User: The target is an archaeal RNA 2',3'-cyclic phosphodiesterase: MRCFIAIDVSNFFVEALDELSKIQGLKLVSPENLHITLKFLGEVEESKVEKIYESMRQALEKFDSFSISFRGMGVFPSLRYIRVIWVGVERNRERIIEMQKALERELEKLNFKREKKFSPHLTLARVKFLREKQKILKLISKFENVEFGELRVEKVRLKKSRLTPQGPIYTTVREICLQ

The starting nanobody, numbered sequentially along its chain, is: QVQLVESGGGPVEAGGSLRLSCAASGRTSSLKIMAWFRQAPGKEREFLSVLVLRSGIASIADSVKGRFTMSRDPAKITVYLQMNGLKPEDTAVYYCAALPSLRFNYRRPESSVDDWGQGTQVTVSS

This is the structural model for those sequences.
Amino acid sequence: MRCFIAIDVSNFFVEALDELSKIQGLKLVSPENLHITLKFLGEVEESKVEKIYESMRQALEKFDSFSISFRGMGVFPSLRYIRVIWVGVERNRERIIEMQKALERELEKLNFKREKKFSPHLTLARVKFLREKQKILKLISKFENVEFGELRVEKVRLKKSRLTPQGPIYTTVREICLQ
Amino acid sequence: QVQLVESGGGPVEAGGSLRLSCAASGRTSSLKIMAWFRQAPGKEREFLSVLVLRSGIASIADSVKGRFTMSRDPAKITVYLQMNGLKPEDTAVYYCAALPSLRFNYRRPESSVDDWGQGTQVTVSS
């Protein structure tokens, strides 16, 4: 099963999603699927789930719950070549980075490779084809300094992904509750 | 001002389904977002879902994800809350809400509401 470790996001990005829905060639993330990915695990055998859960428990045991804020819109990999459109994390961004590093340290013991770089972000859309680039650039400028609200980070989840014709279905396999 | 009228509440047996409706009227030209809340006896008002009228894009609170679905009638200013797998814990007054701002205050979602409906009672028997 394809797995990743994430913080689920229940915040509203309905304005940004609505604006993006007007642009051809974008695949929007359904609001129920919004998340911040901490670690992509790839294809994982069911028998490894309990070991992954134990690694998460060890990595996260010293983290208390905390609040983050969402600010601004950006793209990956660059404005020249747009594949992902995202919202940034501003307040306590460094806590997310610390959490991700703690997870990587423990997961390395299970032969999961460390990421070369990690940037906390919330993906709103992926580009299927780039036909209306100027409209995307306009939206990035419009939302560059917009505050999208706050989230209390209380849970970190091991998620599995199943692709369907209607899009991905994400299911929580395990969760760690922060204190 | 926007007038909101909920309907479709009532008694239902556990495991059953109900579909709530909310029709908006009055000064609706600037109305962009509608939402559902509920208030169980002795509890604070709980946010359930929000929908952008133009696109139908909706967000559902974790507490009811997978059981409740918010939708709209694209031909009129009416939103729905489809409630499946109802439990006695879902017993509450359900409120429709109108929001003029798209910048929702997630910490205090009720503070973003301009207009409330009168509410419709849902009672789930065991």

All structures and outcomes here are computed predictions, with nothing measured. What does Ala58Tyr do in the binder's CDR2?

Reply: The modelled interface improves, making this mutant the incumbent. Ala58 only grazes target Pro31, whereas Tyr58 hydrogen-bonds through its backbone to target Asn11. Binder Ser59 also engages that asparagine, and binder Ile57 meets target Val14, suggesting a better-seated loop.

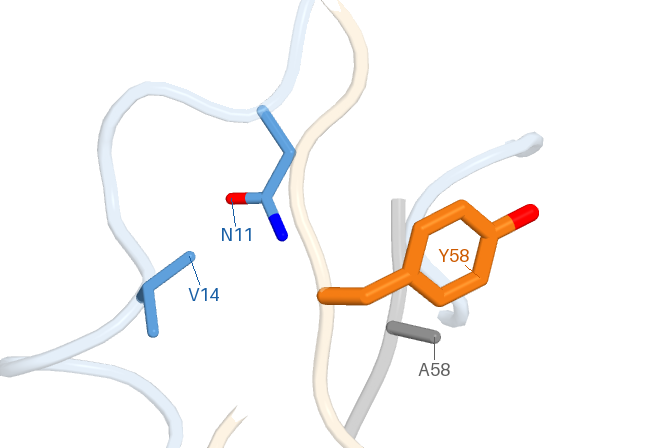
Ala58Tyr near target Asn11 and Val14, with the old side chain gray, the new one orange and target residues blue. Dashes in these pictures mark polar contacts in a single prediction; only those that persist from model to model count as bonds in the text.

User: What about Tyr58Met together with Arg107Lys in CDR3?

Reply: The modelled interface deteriorates. Met58 lacks the backbone bond to target Asn11. Arg107 forms salt bridges with target Glu147 and Glu150, while lysine keeps only the latter. Either mutation could be responsible.

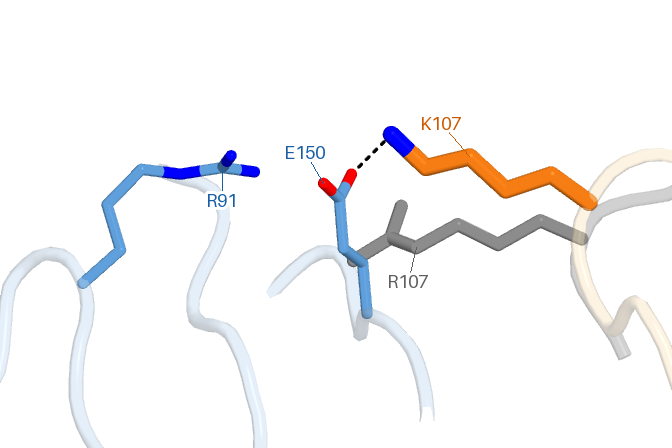
Arg107Lys near target Arg91 and Glu150, with the old binder laid onto the new pose.

User: And Val50Leu in CDR2?

Reply: This improves the modelled interface greatly and is carried forward. Valine scarcely reaches target Val14, but the longer leucine rests against it, plausibly burying more hydrophobic surface. Binder Tyr58 also gains contacts with target Pro31 and Glu32.

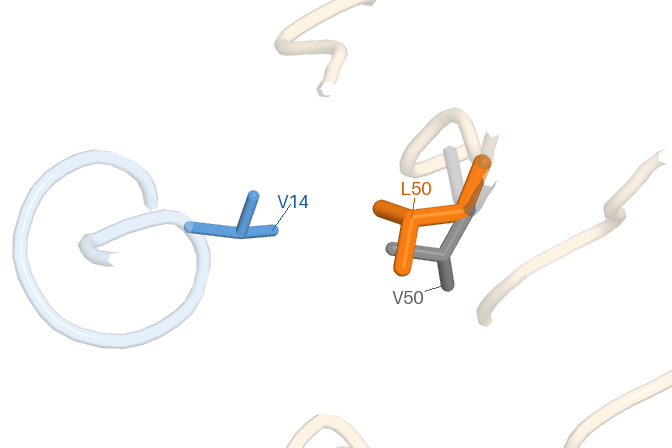
Val50Leu beside target Val14.

User: How does Ser59Gly fare?

Reply: The modelled interface deteriorates sharply. Serine's hydrogen bond to the backbone of target Asn11 disappears, as does binder Tyr58's bond to the same residue. New packing between binder Phe47 and target Phe12 apparently cannot compensate in this setting.

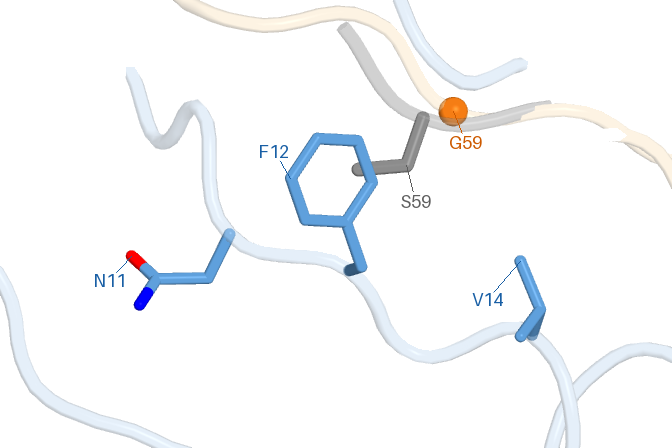
Ser59Gly with target Asn11, Phe12 and Val14.

User: What happens with Ser30Gly in CDR1?

Reply: The modelled interface is essentially unchanged, so the incumbent stays. Neither residue makes lasting contact with the target, which probably explains the indifference.

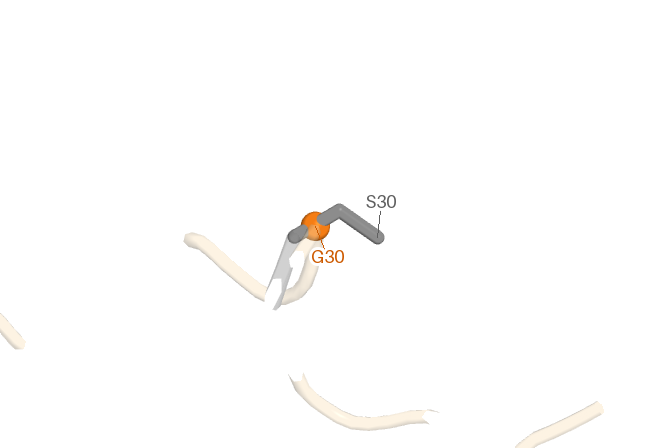
Ser30Gly, with no target residue close enough to draw.

User: And Ser59Glu?

Reply: Here the modelled interface deteriorates severely. Serine bonds to the backbone of target Asn11, but the mutant cannot be placed reliably, so its contacts are unknown. A longer, charged side chain may be hard to fit near the target's hydrophobic residues.

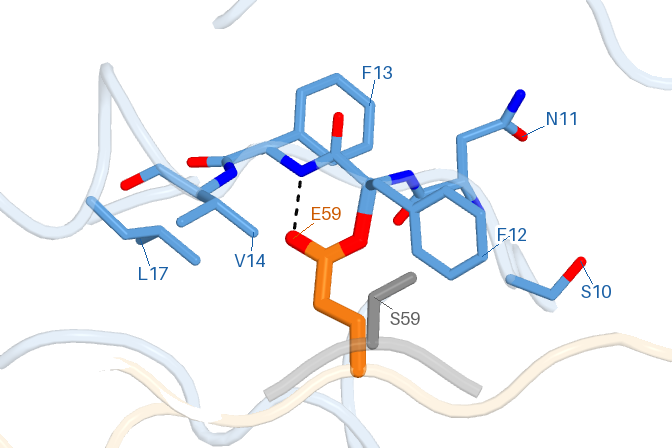
Ser59Glu with target Ser10, Asn11, Phe12, Phe13, Val14 and Leu17.

User: What if Tyr58Ala and Ser59Gly come together?

Reply: The modelled interface improves, and the double mutant becomes the incumbent. These positions give up their hydrogen bonds to target Asn11 and Glu32. Meanwhile binder Leu50 moves from target Val14 to target Phe12, joined by binder Phe47, and binder Val52 takes over at target Val14.

Since Gly59 does poorly beside Tyr58, its effect depends on its neighbor. Two small residues may let the hydrophobic side chains settle differently.

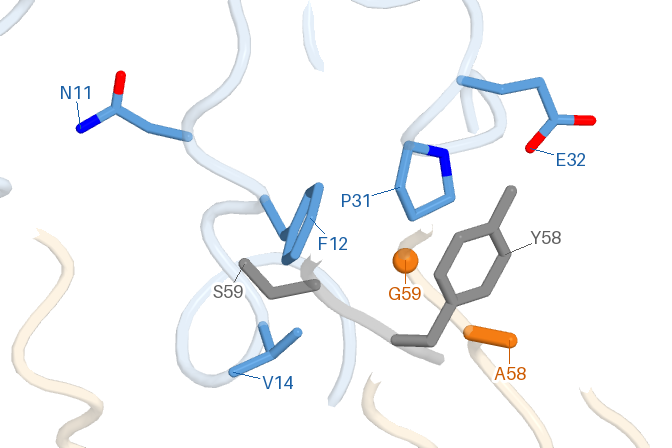
Tyr58Ala and Ser59Gly with target Asn11, Phe12, Val14, Pro31 and Glu32.

User: What does Arg107Pro do?

Reply: It makes the modelled interface deteriorate. Arginine's salt bridge to target Glu150 is lost, and proline offers no persistent contact in return. The missing charge is a likely cause, though proline could also constrain CDR3.

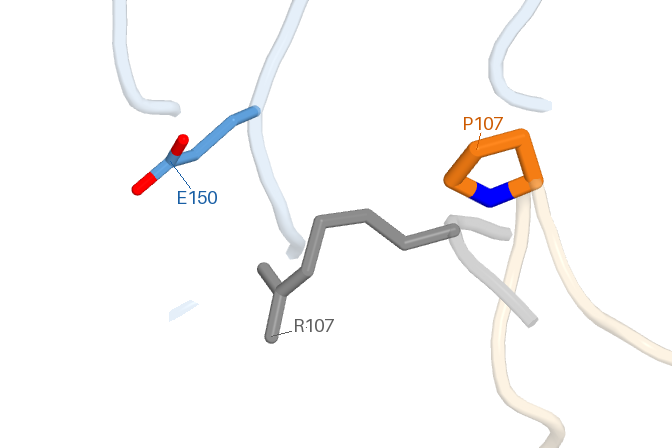
Arg107Pro near target Glu150.

User: How about Arg54Glu with Ser55Phe in CDR2?

Reply: The modelled interface deteriorates drastically, and no dependable pose emerges. In the incumbent, Arg54 forms a salt bridge with target Asp18 and Ser55 hydrogen-bonds to it. Glutamate could repel that acid and phenylalanine cannot donate the bond, but their effects are not separated here.

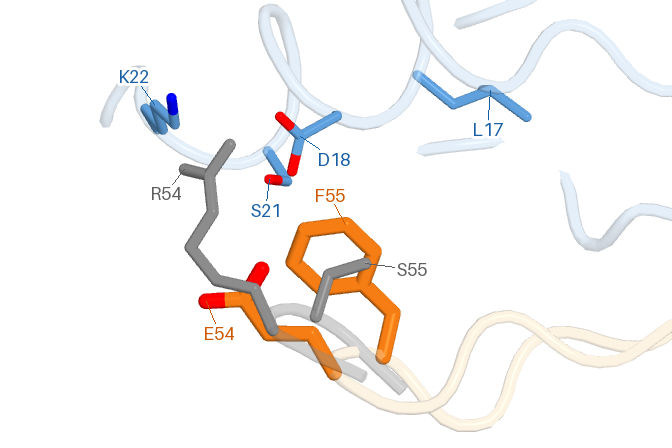
Arg54Glu and Ser55Phe with target Leu17, Asp18, Ser21 and Lys22.

User: And Ala58Leu?

Reply: With leucine, the modelled interface deteriorates markedly. Alanine brushes target Pro31 and Glu32, while leucine brushes only the proline. Its bulk adds no close packing of its own, but the contacts do not explain so large a loss.

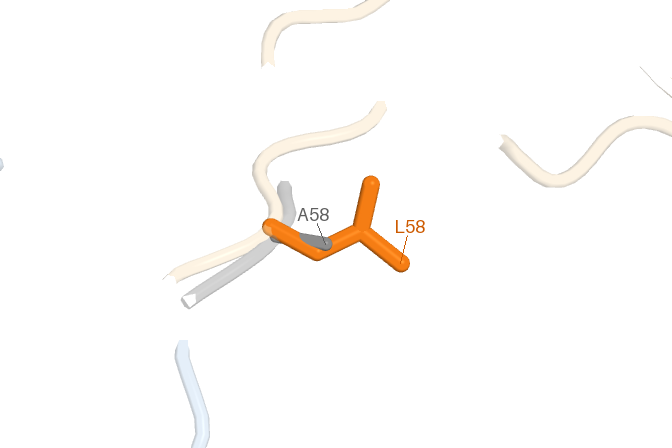
Ala58Leu, with no target residue near enough to show.

User: What comes of Leu50Ala?

Reply: A large deterioration of the modelled interface. Leucine lies against target Phe12, which alanine hardly reaches, probably leaving a hydrophobic gap. Binder Lys65, Leu102 and Tyr106 lose contacts too.

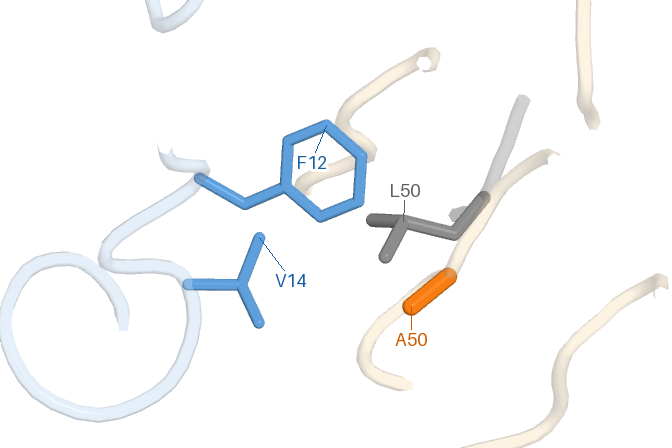
Leu50Ala with target Phe12 and Val14.

User: What about Phe104Ile in CDR3?

Reply: The modelled interface improves, and Ile104 joins the incumbent. Phenylalanine has no stable target contact at this stage, and isoleucine just skims target Val14. A smaller hydrophobic residue may fit more easily, though that light touch is thin evidence.

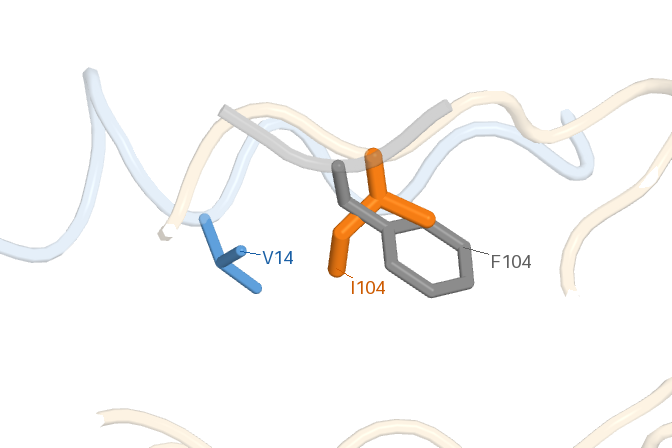
Phe104Ile near target Val14.

User: And Ser55Leu?

Reply: The modelled interface deteriorates steeply. Leucine presses against target Asp18 and Ser21 but cannot reproduce serine's hydrogen bond to the aspartate. Covering a carboxylate while removing its polar partner is probably costly.

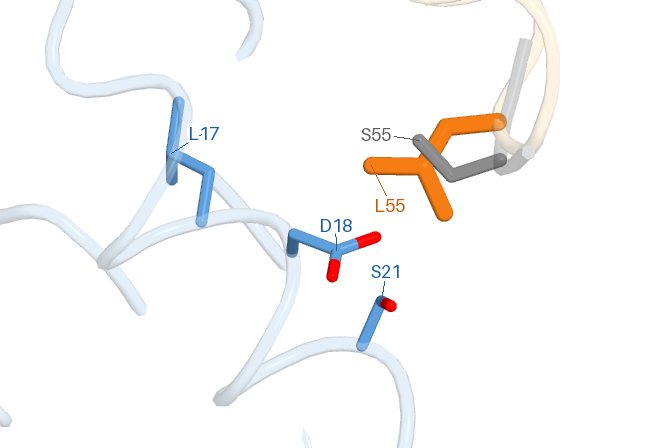
Ser55Leu with target Leu17, Asp18 and Ser21.

User: How does Tyr106Phe in CDR3 turn out?

Reply: The modelled interface deteriorates greatly. Tyrosine contacts target Asn11 and Phe12, whereas phenylalanine retains only the latter. The sole chemical difference is a hydroxyl, which may help position the ring beside the polar asparagine.

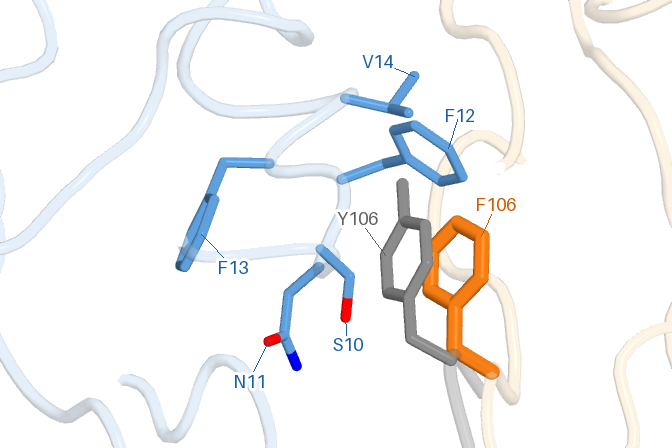
Tyr106Phe with target Ser10, Asn11, Phe12, Phe13 and Val14.

User: What about Gly59Leu plus Arg107Lys?

Reply: Together they make the modelled interface deteriorate heavily. Leu59 gains packing against target Asn11 and Pro31, but Lys107 loses the salt bridge to target Glu150. Crowding at position 59, the lost charge pair or both could be responsible.

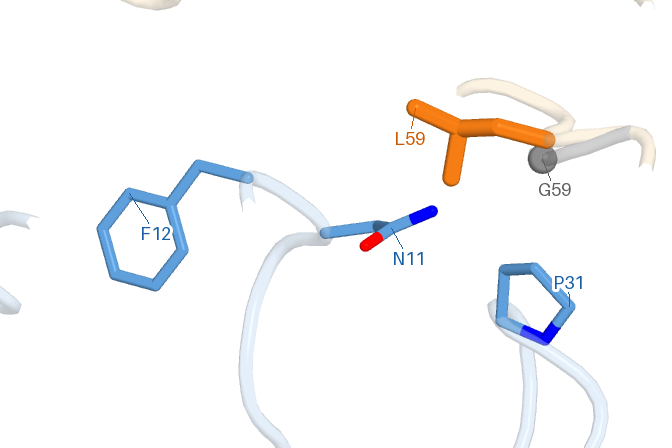
Gly59Leu with target Asn11, Phe12 and Pro31.

User: And Arg103Lys in CDR3?

Reply: The modelled interface holds about level, and the incumbent keeps arginine. Both residues lie against target Glu15 and form a salt bridge with it, so either positive side chain seems to serve.

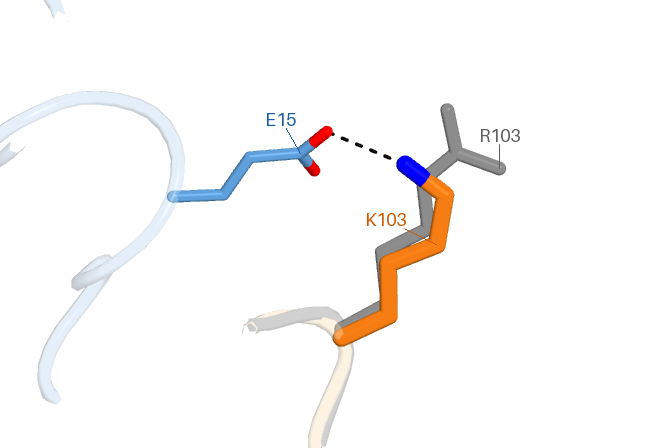
Arg103Lys beside target Glu15.

User: What does Leu50Ile do?

Reply: The modelled interface deteriorates substantially. Isoleucine contacts target Val14 instead of Phe12, and the pose shifts, costing binder Arg54 its bond to the backbone of target Asp18. The two side chains are the same size, so branching nearer the backbone is the likely problem.

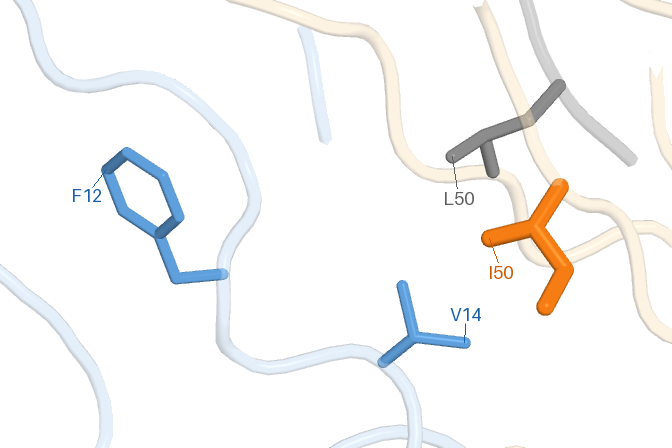
Leu50Ile with target Phe12 and Val14.

User: And Ala58Asp?

Reply: The modelled interface deteriorates. Unlike alanine, aspartate makes a backbone hydrogen bond to target Asn11, but it brings negative charge near target Glu32. Binder Phe47 and Leu50 also leave target Phe12. These costs plausibly outweigh the new bond.

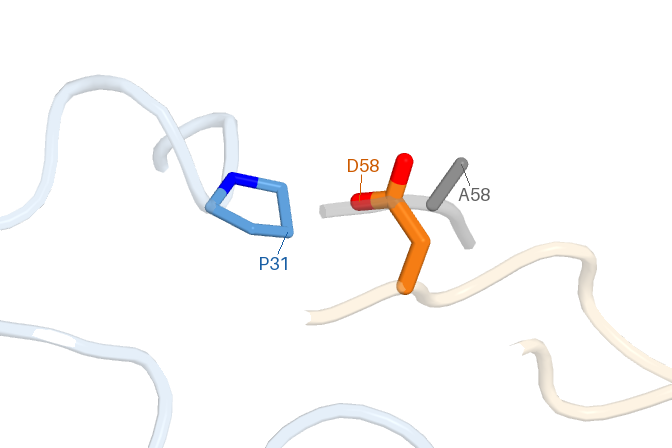
Ala58Asp near target Pro31.

User: Which design comes out best overall?

Reply: The incumbent carrying Val50Leu, Ser59Gly and Phe104Ile, with position 58 back at alanine. Its modelled interface is greatly improved over the start and is predicted with confidence.

Its sequence is: QVQLVESGGGPVEAGGSLRLSCAASGRTSSLKIMAWFRQAPGKEREFLSLLVLRSGIAGIADSVKGRFTMSRDPAKITVYLQMNGLKPEDTAVYYCAALPSLRINYRRPESSVDDWGQGTQVTVSS

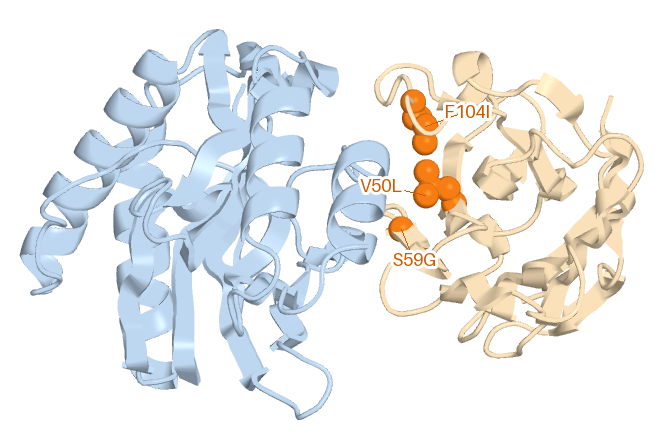
The whole final complex, with the target pale blue, the binder pale orange and side chains that differ from the start as orange spheres.

User: What does this target want from a binder?

Reply: The predictions favor hydrophobic cover for target Phe12, supplied by binder Phe47, Leu50 and Tyr106. Leucine outperforms valine, alanine and isoleucine at position 50, and tyrosine outperforms phenylalanine at 106. Binder Val52 and Ile57 extend the packing across target Val14, Leu17 and Pro31.

Around that patch, they favor partners for the target's acids: binder Arg54 and Ser55 for target Asp18, arginine or lysine at binder position 103 for target Glu15, and binder Arg107 for target Glu150. They also prefer the binder's small Ala58 and Gly59 as a pair, and isoleucine over phenylalanine at 104.

On the binder, the predictions argue against leucine at 55, glutamate at 59, proline at 107, and a bulky or acidic residue at 58 once glycine sits beside it.